# Side-chain chemistry at the interface of a minibinder and a Pseudomonas antitoxin domain

A site that mixes hydrophobic side chains, charged groups and exposed backbone poses a problem of balance: a binder must cover the nonpolar surface while giving partners to the polar groups it takes away from water. The target here, an antitoxin Xre/MbcA/ParS toxin-binding domain-containing protein from Pseudomonas, presents such a site across its helices and loops.

Target sequence: MLHDLVHEGLPFEYLDRIASLLQAQRVVITKAICIAPSTLARRAIAGRFNAVESDRLVALVAVFEEALSLFENDVAAATEWMSSPVRGLGSKCPLDMLGTRVETKAVFDFIGQLERGVLV

Starting sequence of the 74-residue helical minibinder: SEENLSPEEKEKVEKAIEEIKNLPGDEESEEIIAEILKGMSEDELDALEIKAIKRGNAANRRIFVRVLAGLASQ

Structure prediction before any mutation:
């Protein structure tokens, strides 16, 4: 079901829903999924994101949900953390690590370490 | 990393976690956290980042993350 929706492209309205979820400006989301302003305008007209953009949006929400759990449902803290340089991620922001699957996996693995409180 | 820490360094990290955990989360708390972190080595900071985030209240956790991010930006 979700994989079919990602393949078909998420509806464009999900952009503002995700921004609201993070309590963040739209530009935070579009930067995180690596979409240029001209491409975004074309997606707005089309009414849907493409498959790659949609996969990045799903990954963003998944990372946010893990960060939200880490911060005990404090949305502002989770979003602030995701927007901040993180020492264990080589001083990169988690929101800047969603452009490739390798980087996204590194974010998930690090959140797991934070949840357990152990270095591995 | 924690495996590179001496027993004394591990105790220092644990003491820092307890001090941060007990702070009220106000403006003075930020200064205190900054002073605690200033006295730590890179390996101690790595361990502290992993161990401390789940141990504080929400206000201290937010301040701790902000102070660490400031150090990472330098």
């Amino acid at each position: 079901m979700l994989h079919d929706l990602v393949h078909e492209g998420l509806p464009f309205e999900y952009l503002d829903r995700i921004a609201s979820l993070l309590q963040a400006q739209r530009v935070v989301i579009t930067k995180a999924i690596c979409i240029a302003p001209s491409t975004l305008a074309r997606r707005a007209i089309a009414g849907r994101f493409n498959a790659v953009e949609s996969d990045r949006l799903v990954a963003l929400v998944a990372v946010f949900e893990e960060a939200l759990s880490l911060f005990e449902n404090d949305v502002a803290a989770a979003t602030e953390w995701m927007s901040s340089p993180v020492r264990g991620l080589g001083s990169k922001c988690p929101l800047d690590m969603l452009g490739t699957r390798v980087e996204t996996k590194a974010v998930f693995d690090f959140i797991g370490q934070l949840e357990r409180g152990v270095l591995v | 990393s924690e495996e590179n820490l001496s027993p004394e360094e591990k105790e220092k990290v644990e003491k820092a976690i307890e001090e941060i955990k007990n702070l009220p989360g106000d403006e003075e708390s930020e200064e205190i956290i900054a002073e605690i972190l200033k006295g730590m080595s890179e390996d101690e900071l790595d361990a502290l980042e992993i161990k401390a985030i789940k141990r504080g209240n929400a206000a201290n956790r937010r301040i701790f993350v902000r102070v660490l991010a400031g150090l990472a930006s330098q």

All structures and binding effects described here come from computation, not experiment. Each mutant is compared with the parent sequence, meaning the best design up to that point, and every substitution is in the binder.

## 1. E42N and E49D

Both substitutions lie in helix 3. The binder's Glu42 forms a salt bridge and a backbone hydrogen bond with target Arg87, while its Glu49 hydrogen-bonds to the target backbone at Arg87 and Gly88 and rests against Arg87 and Phe110. Predicted affinity decreases sharply, and no reliable binding mode emerges. Asparagine removes a charge and aspartate shortens the reach toward the target loop; either could be responsible.

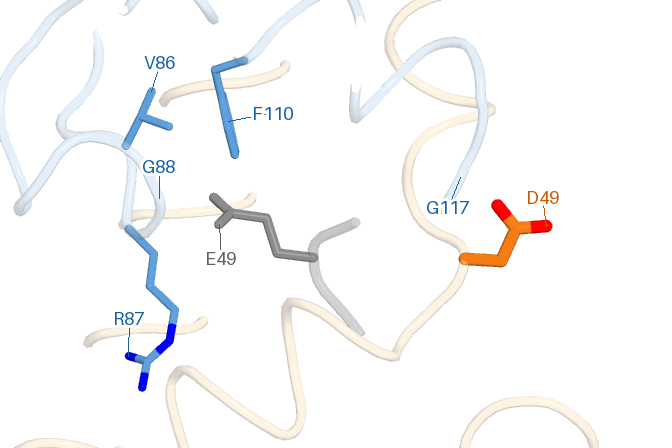
E49D overlaid on the parent's pose near target Arg87, Gly88 and Phe110, with the old side chain gray, the new one orange and target residues blue. The close-ups each come from a single predicted structure, whose polar contacts are dashed; only those that persist from model to model count as bonds in the text.

## 2. A47I, E49Q and R66L

In the parent sequence, Ala47 grazes target Leu119, Glu49 holds the target's Arg87 loop, and Arg66 in helix 4 pairs with target Glu80. Replacing all three brings a large decrease in predicted affinity. The binder cannot be placed with confidence, perhaps because glutamine is a weaker hydrogen-bond acceptor than glutamate and leucine cannot form a salt bridge.

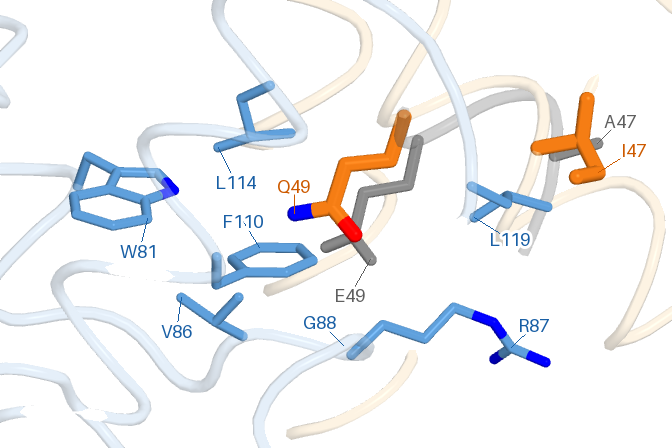
E49Q and A47I superimposed on the parent's pose, with target Arg87, Gly88, Phe110 and Leu119.

## 3. D46N, E49N and R66H

This mutant alters binder Asp46, which forms a salt bridge with target Arg87, along with the loop-binding Glu49 and Arg66, the partner of target Glu80. Predicted affinity falls steeply, leaving the complex ill defined. Removing negative charge around target Arg87 is a plausible cause, though its effect cannot be separated from that of R66H.

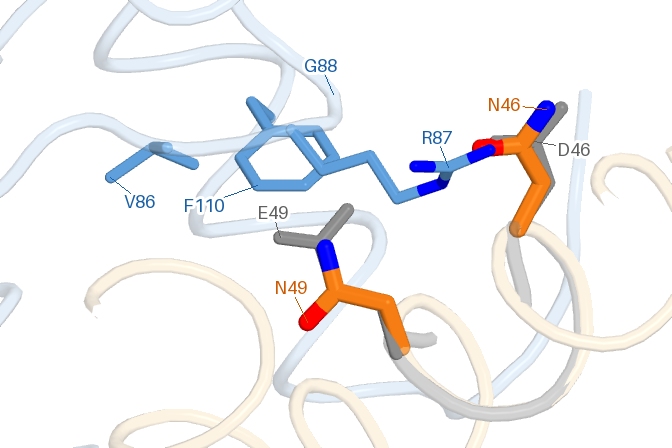
E49N and D46N laid onto the parent's pose beside target Val86, Arg87, Gly88 and Phe110.

## 4. L45I and R66Q

Binder Leu45, in helix 3, lies against target Arg87, and binder Arg66 bridges to target Glu80. With both replaced, predicted affinity decreases greatly and there is no dependable pose. Isoleucine branches closer to the backbone than leucine and may fit the arginine less well, while glutamine gives up the charge pair.

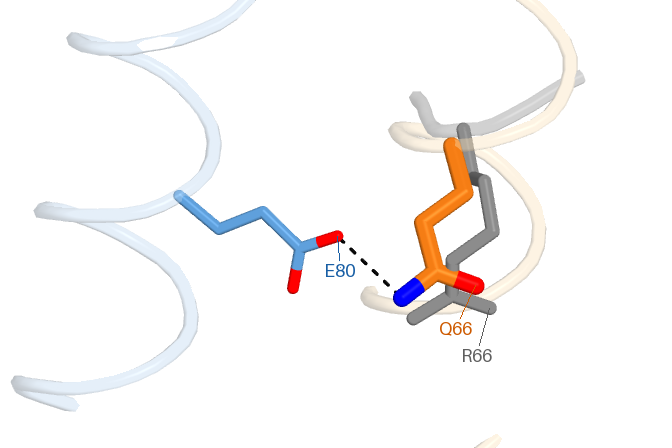
R66Q beside target Glu80.

## 5. A47V and I53F

On helix 3, Ala47 only brushes target Leu119, whereas Ile53 sits among target Leu70, Phe71 and Leu114. Predicted affinity increases, and this mutant becomes the parent sequence.

Val47 now packs against Leu119, and Phe53 keeps the isoleucine's partners. Elsewhere, binder Ile50 gains contact with target Gln113, binder Lys51 reaches target Leu119, and binder Arg61 hydrogen-bonds to the backbone of target Leu70, which binder Lys54 no longer touches. The larger nonpolar side chains probably fill the interface more completely, although neither can be credited alone.

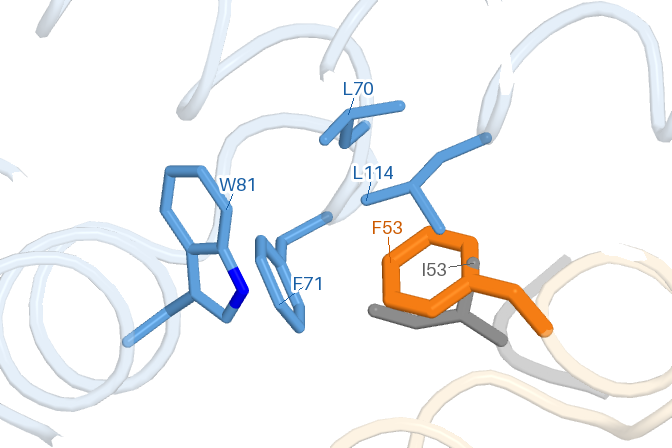
I53F among target Leu70, Phe71, Trp81 and Leu114.

## 6. L45S and A72S

Serine replaces both Leu45, which leans on target Arg87, and helix 4's Ala72, which lightly touches target Pro85 and Ser91. The result is a large decrease in predicted affinity, with no trustworthy placement of the binder. A small polar residue at position 45 presumably cannot cover the hydrocarbon portion of the arginine as leucine does, but Ser72 may also contribute.

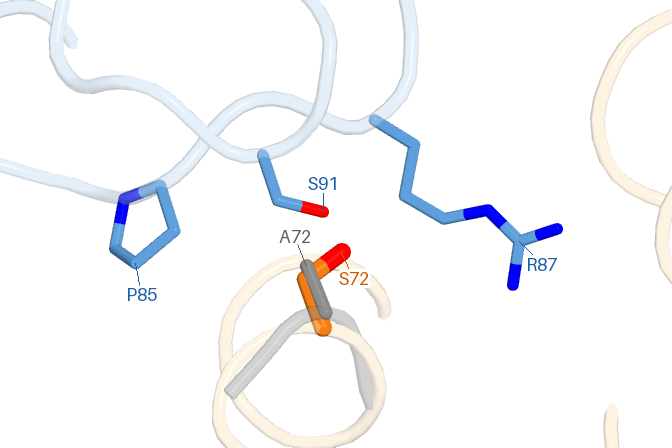
A72S near target Pro85, Arg87 and Ser91.

## 7. L45A and A72N

The same binder positions change: Leu45, beside target Arg87, becomes alanine, and Ala72, at the edge of target Pro85 and Ser91, becomes asparagine. Predicted affinity again drops far below the parent's, and the pose is uncertain. Alanine suits a helix, so any cost at position 45 is more likely one of lost packing. Asparagine could separately be too bulky or polar for its surroundings.

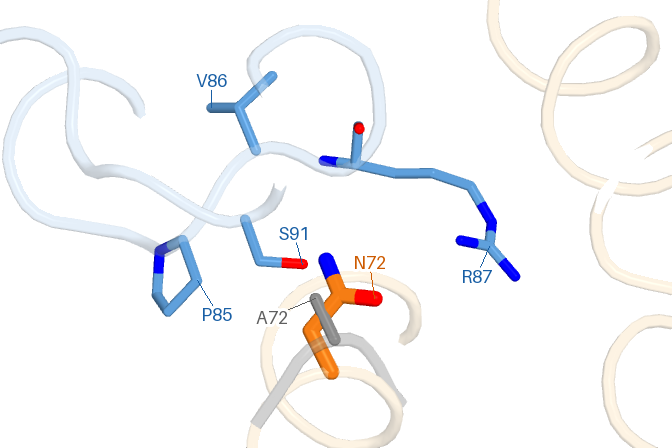
A72N with target Pro85, Val86, Arg87 and Ser91.

## 8. E49D, R62F and R66V

The parent's Glu49 bonds to the target loop backbone. Its Arg62 and Arg66 both pair with target Glu80, and Arg62 also lies against target Ala76 and Ala77. These substitutions greatly decrease predicted affinity. No convincing complex is modelled, which may reflect a shortened acid on helix 3, the loss of complementary charge on helix 4, or both.

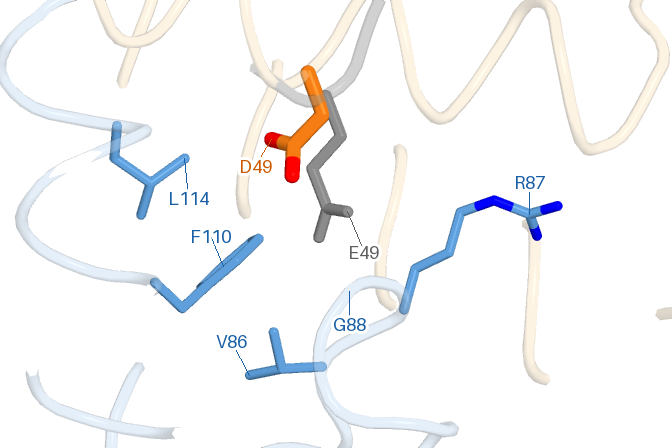
E49D placed on the parent's pose near target Arg87, Gly88, Phe110 and Leu114.

## 9. R61W

Arg61 in helix 4 hydrogen-bonds to the backbone of target Leu70, packs against target Phe71 and forms a salt bridge with target Glu72. This substitution alone produces a large decrease in predicted affinity.

Trp61 makes no persistent contact with the target, and the neighbouring binder Arg62 loses its hold on target Ala76, Ala77 and Glu80. Arginine appears to suit this spot because it combines a flexible hydrocarbon stem with a charged, hydrogen-bonding tip, which a rigid neutral indole cannot reproduce.

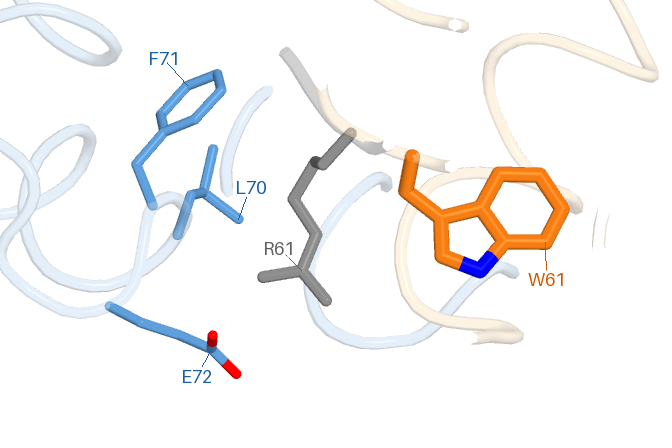
R61W beside target Leu70, Phe71 and Glu72.

## 10. S1L, E2Q and E49D

The binder's N-terminal Ser1 and Glu2 have only glancing contact with target Leu119, while its Glu49 engages the backbone of target Arg87 and Gly88. Predicted affinity decreases steeply, and the binding mode is unresolved. Since the terminal residues are peripheral, E49D is the likeliest cause: one methylene fewer may leave the carboxylate short of the loop.

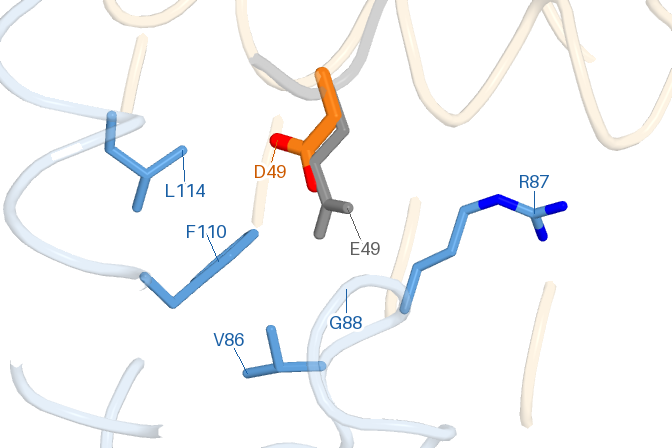
E49D overlaid on the parent's pose, with target Val86, Arg87, Gly88 and Phe110.

## 11. E42D, I50L and F53I

Along helix 3, Glu42 pairs with target Arg87; Ile50 touches target Phe110, Gln113, Gly117, Val118 and Leu119; and Phe53 meets target Leu70, Phe71 and Leu114. A large decrease in predicted affinity follows.

Asp42 preserves the interactions with Arg87. Leu50 trades Gly117 for Leu114, and Ile53 lacks the Phe71 contact. Binder Lys51 and Ala69 lose target Leu119 and Pro85 respectively, and binder Arg61 loses its bond to the target backbone. Altered hydrophobic packing therefore seems a better explanation than the shorter acid.

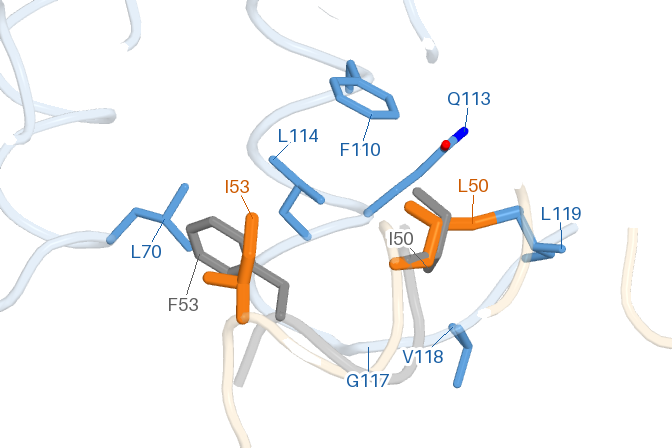
I50L and F53I with target Leu70, Phe110, Leu114, Gly117 and Leu119.

## 12. A58V

Ala58 in helix 4 makes only marginal contact with target Glu72. Valine increases predicted affinity and is carried into the parent sequence. It packs against both Phe71 and Glu72 of the target, suggesting that its extra methyl groups occupy space that alanine leaves open.

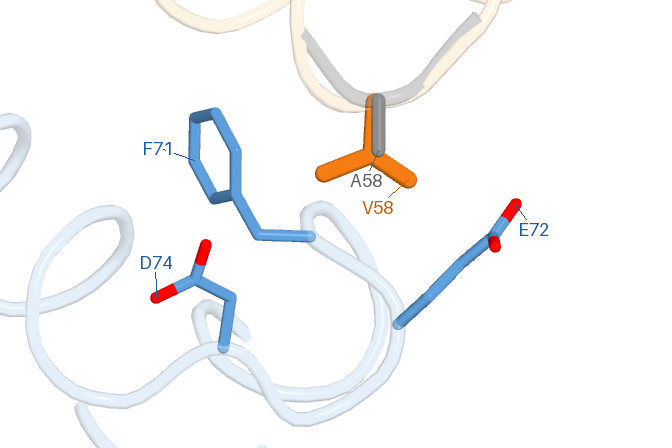
A58V near target Phe71, Glu72 and Asp74.

## 13. N22K, K38S and N57S

Binder Asn22 in helix 1, Lys38 in helix 2 and Asn57 in the loop before helix 4 have no lasting contact with the target. Predicted affinity decreases. The new residues also stay clear of the target, although binder Ala69 loses contact with target Pro85. Direct contacts at the substituted positions do not explain the result.

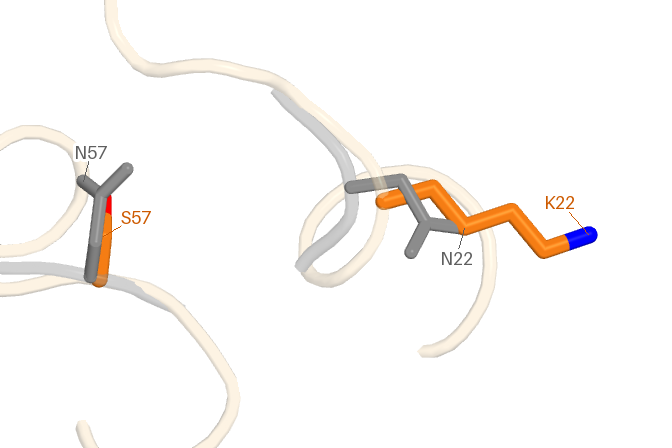
N22K and N57S, with no target residue close enough to draw.

## 14. K38S, G56L and N57S

Here K38S and N57S accompany a substitution at Gly56, in the loop between helices 3 and 4; none of the original residues steadily touches the target. Predicted affinity increases, and all three substitutions enter the parent sequence.

The replacements make no steady target contacts, and binder Val58 loses target Phe71, so the interface offers no clear explanation. Comparison with mutant 13 points to the presence of G56L or the absence of N22K. Replacing a flexible glycine might stiffen the loop, but this is conjecture.

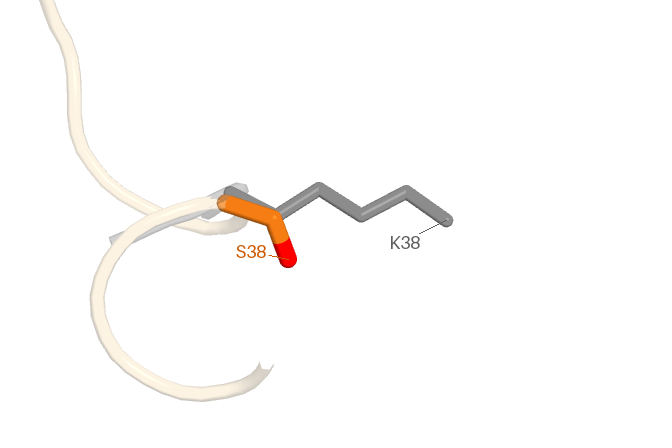
K38S, with no target residue near enough to be shown.

## 15. F53Y and R66H

Binder Phe53 occupies the patch formed by target Leu70, Phe71 and Leu114, and binder Arg66 pairs with target Glu80. The mutant shows a sharp decrease in predicted affinity.

Tyr53 retains Leu114 but leaves Leu70 and Phe71, instead packing against and hydrogen-bonding to target Trp81. His66 offers Glu80 a hydrogen bond in place of the salt bridge, and binder Glu49 loses its bond to the backbone of target Arg87. The new hydrogen bonds apparently do not repay the interactions given up.

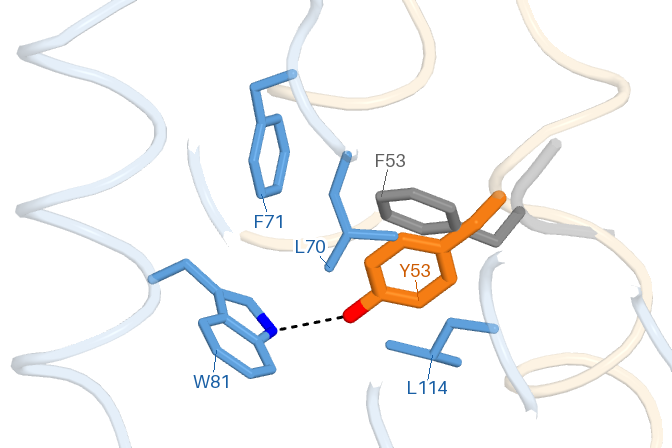
F53Y among target Leu70, Phe71, Trp81 and Leu114.

## 16. L45V, I50W and R62Y

In the parent sequence, Leu45 supports target Arg87, and Ile50 fits against target Phe110, Gln113 and Gly117 through Leu119. Binder Arg62 now bridges to target Asp74 and Glu80 while resting on target Ala76 and Ala77. Predicted affinity decreases greatly, without a credible bound structure. Valine may be too short, tryptophan may be too large, and tyrosine lacks the charge to complement the acids.

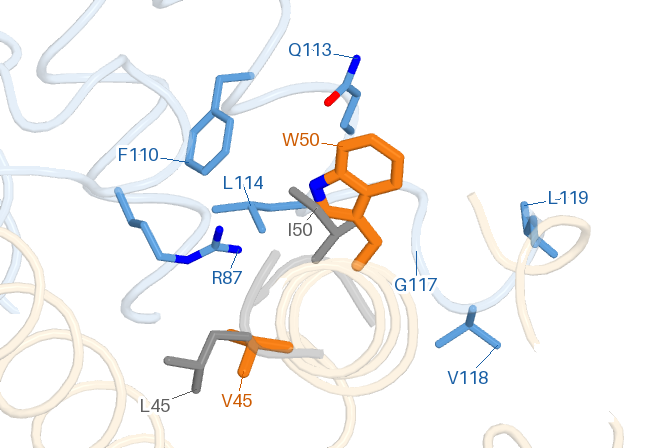
I50W and L45V with target Arg87, Phe110, Gln113, Val118 and Leu119.

## 17. R66D and A69L

On helix 4, Arg66 forms its salt bridge with target Glu80, and Ala69 touches target Pro85. Together the substitutions decrease predicted affinity. Leu69 still contacts Pro85, but Asp66 puts a negative charge close to Glu80. Binder Glu49 also loses its bond to the backbone of target Arg87, and binder Val65 loses target Phe71. Charge repulsion is the likely cause, although the bulkier leucine could play a part.

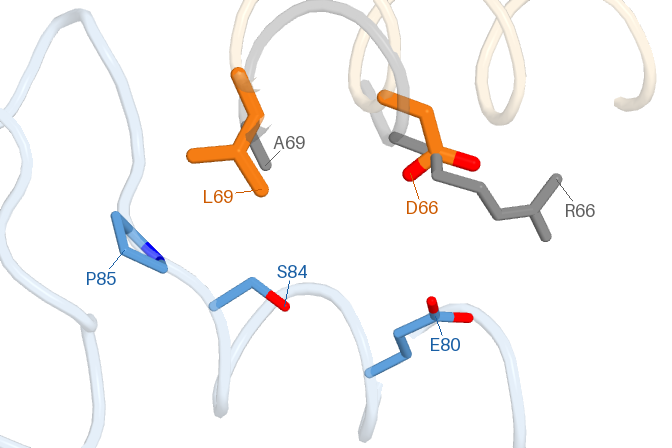
A69L and R66D beside target Glu80, Ser84 and Pro85.

## 18. I50V and F53L

Smaller nonpolar residues replace Ile50, which faces target Phe110, Gln113 and Gly117 through Leu119, and Phe53, which faces target Leu70, Phe71 and Leu114. Predicted affinity is essentially unchanged, and the parent sequence is retained.

Val50 keeps all the isoleucine's partners, while Leu53 gives up Phe71. Set beside mutant 11, this suggests that beta branching at position 50 may matter more than size, and that position 53 need not be aromatic.

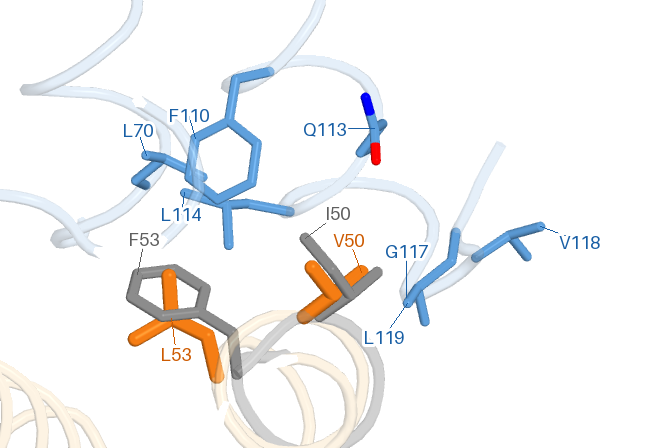
I50V and F53L with target Leu70, Phe110, Leu114, Val118 and Leu119.

## The resulting design and the demands of the site

The best design overall is mutant 14, which carries K38S, A47V, I53F, G56L, N57S and A58V relative to the start. Its predicted affinity is far higher than that of the starting design, and its interface is modelled with confidence.

Final sequence: SEENLSPEEKEKVEKAIEEIKNLPGDEESEEIIAEILSGMSEDELDVLEIKAFKRLSVANRRIFVRVLAGLASQ

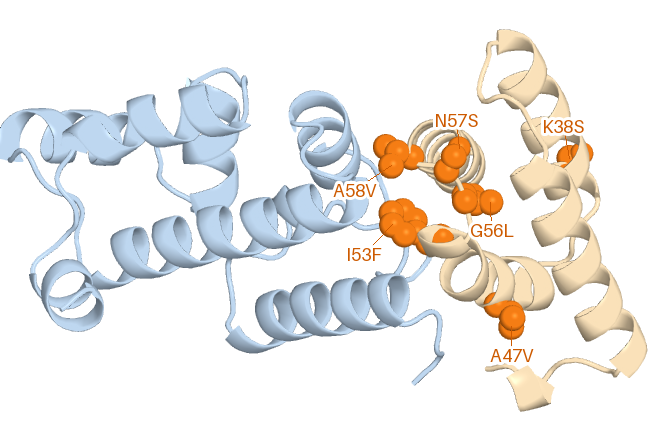
The whole final complex, with the target pale blue, the binder pale orange and side chains that differ from the start as orange spheres.

Around target Arg87, the predictions favor acids at binder positions 42 and 46, leucine at 45, and a glutamate at 49 that reaches the loop backbone. Every mutant that alters Leu45 or Glu49 has much lower predicted affinity, though each carries other substitutions too. Opposite the target's Glu72, Asp74 and Glu80, they favor arginines at binder positions 61, 62 and 66, with the most direct evidence for Arg61.

Between these charged regions, the predictions favor well-fitted nonpolar side chains on the binder: valine at 47 and 58, isoleucine or valine at 50, and phenylalanine or leucine at 53. Binder Val65, never varied, covers target Phe71 and Trp81, while alanines at 69 and 72 rest on target Pro85. With the caveat that most were tested in combination, the changes to avoid are shortening or neutralizing Glu49, trimming or rebranching Leu45, placing leucine or tryptophan at 50, adding a hydroxyl at 53, and removing or reversing the positive charges that helix 4 presents to the target.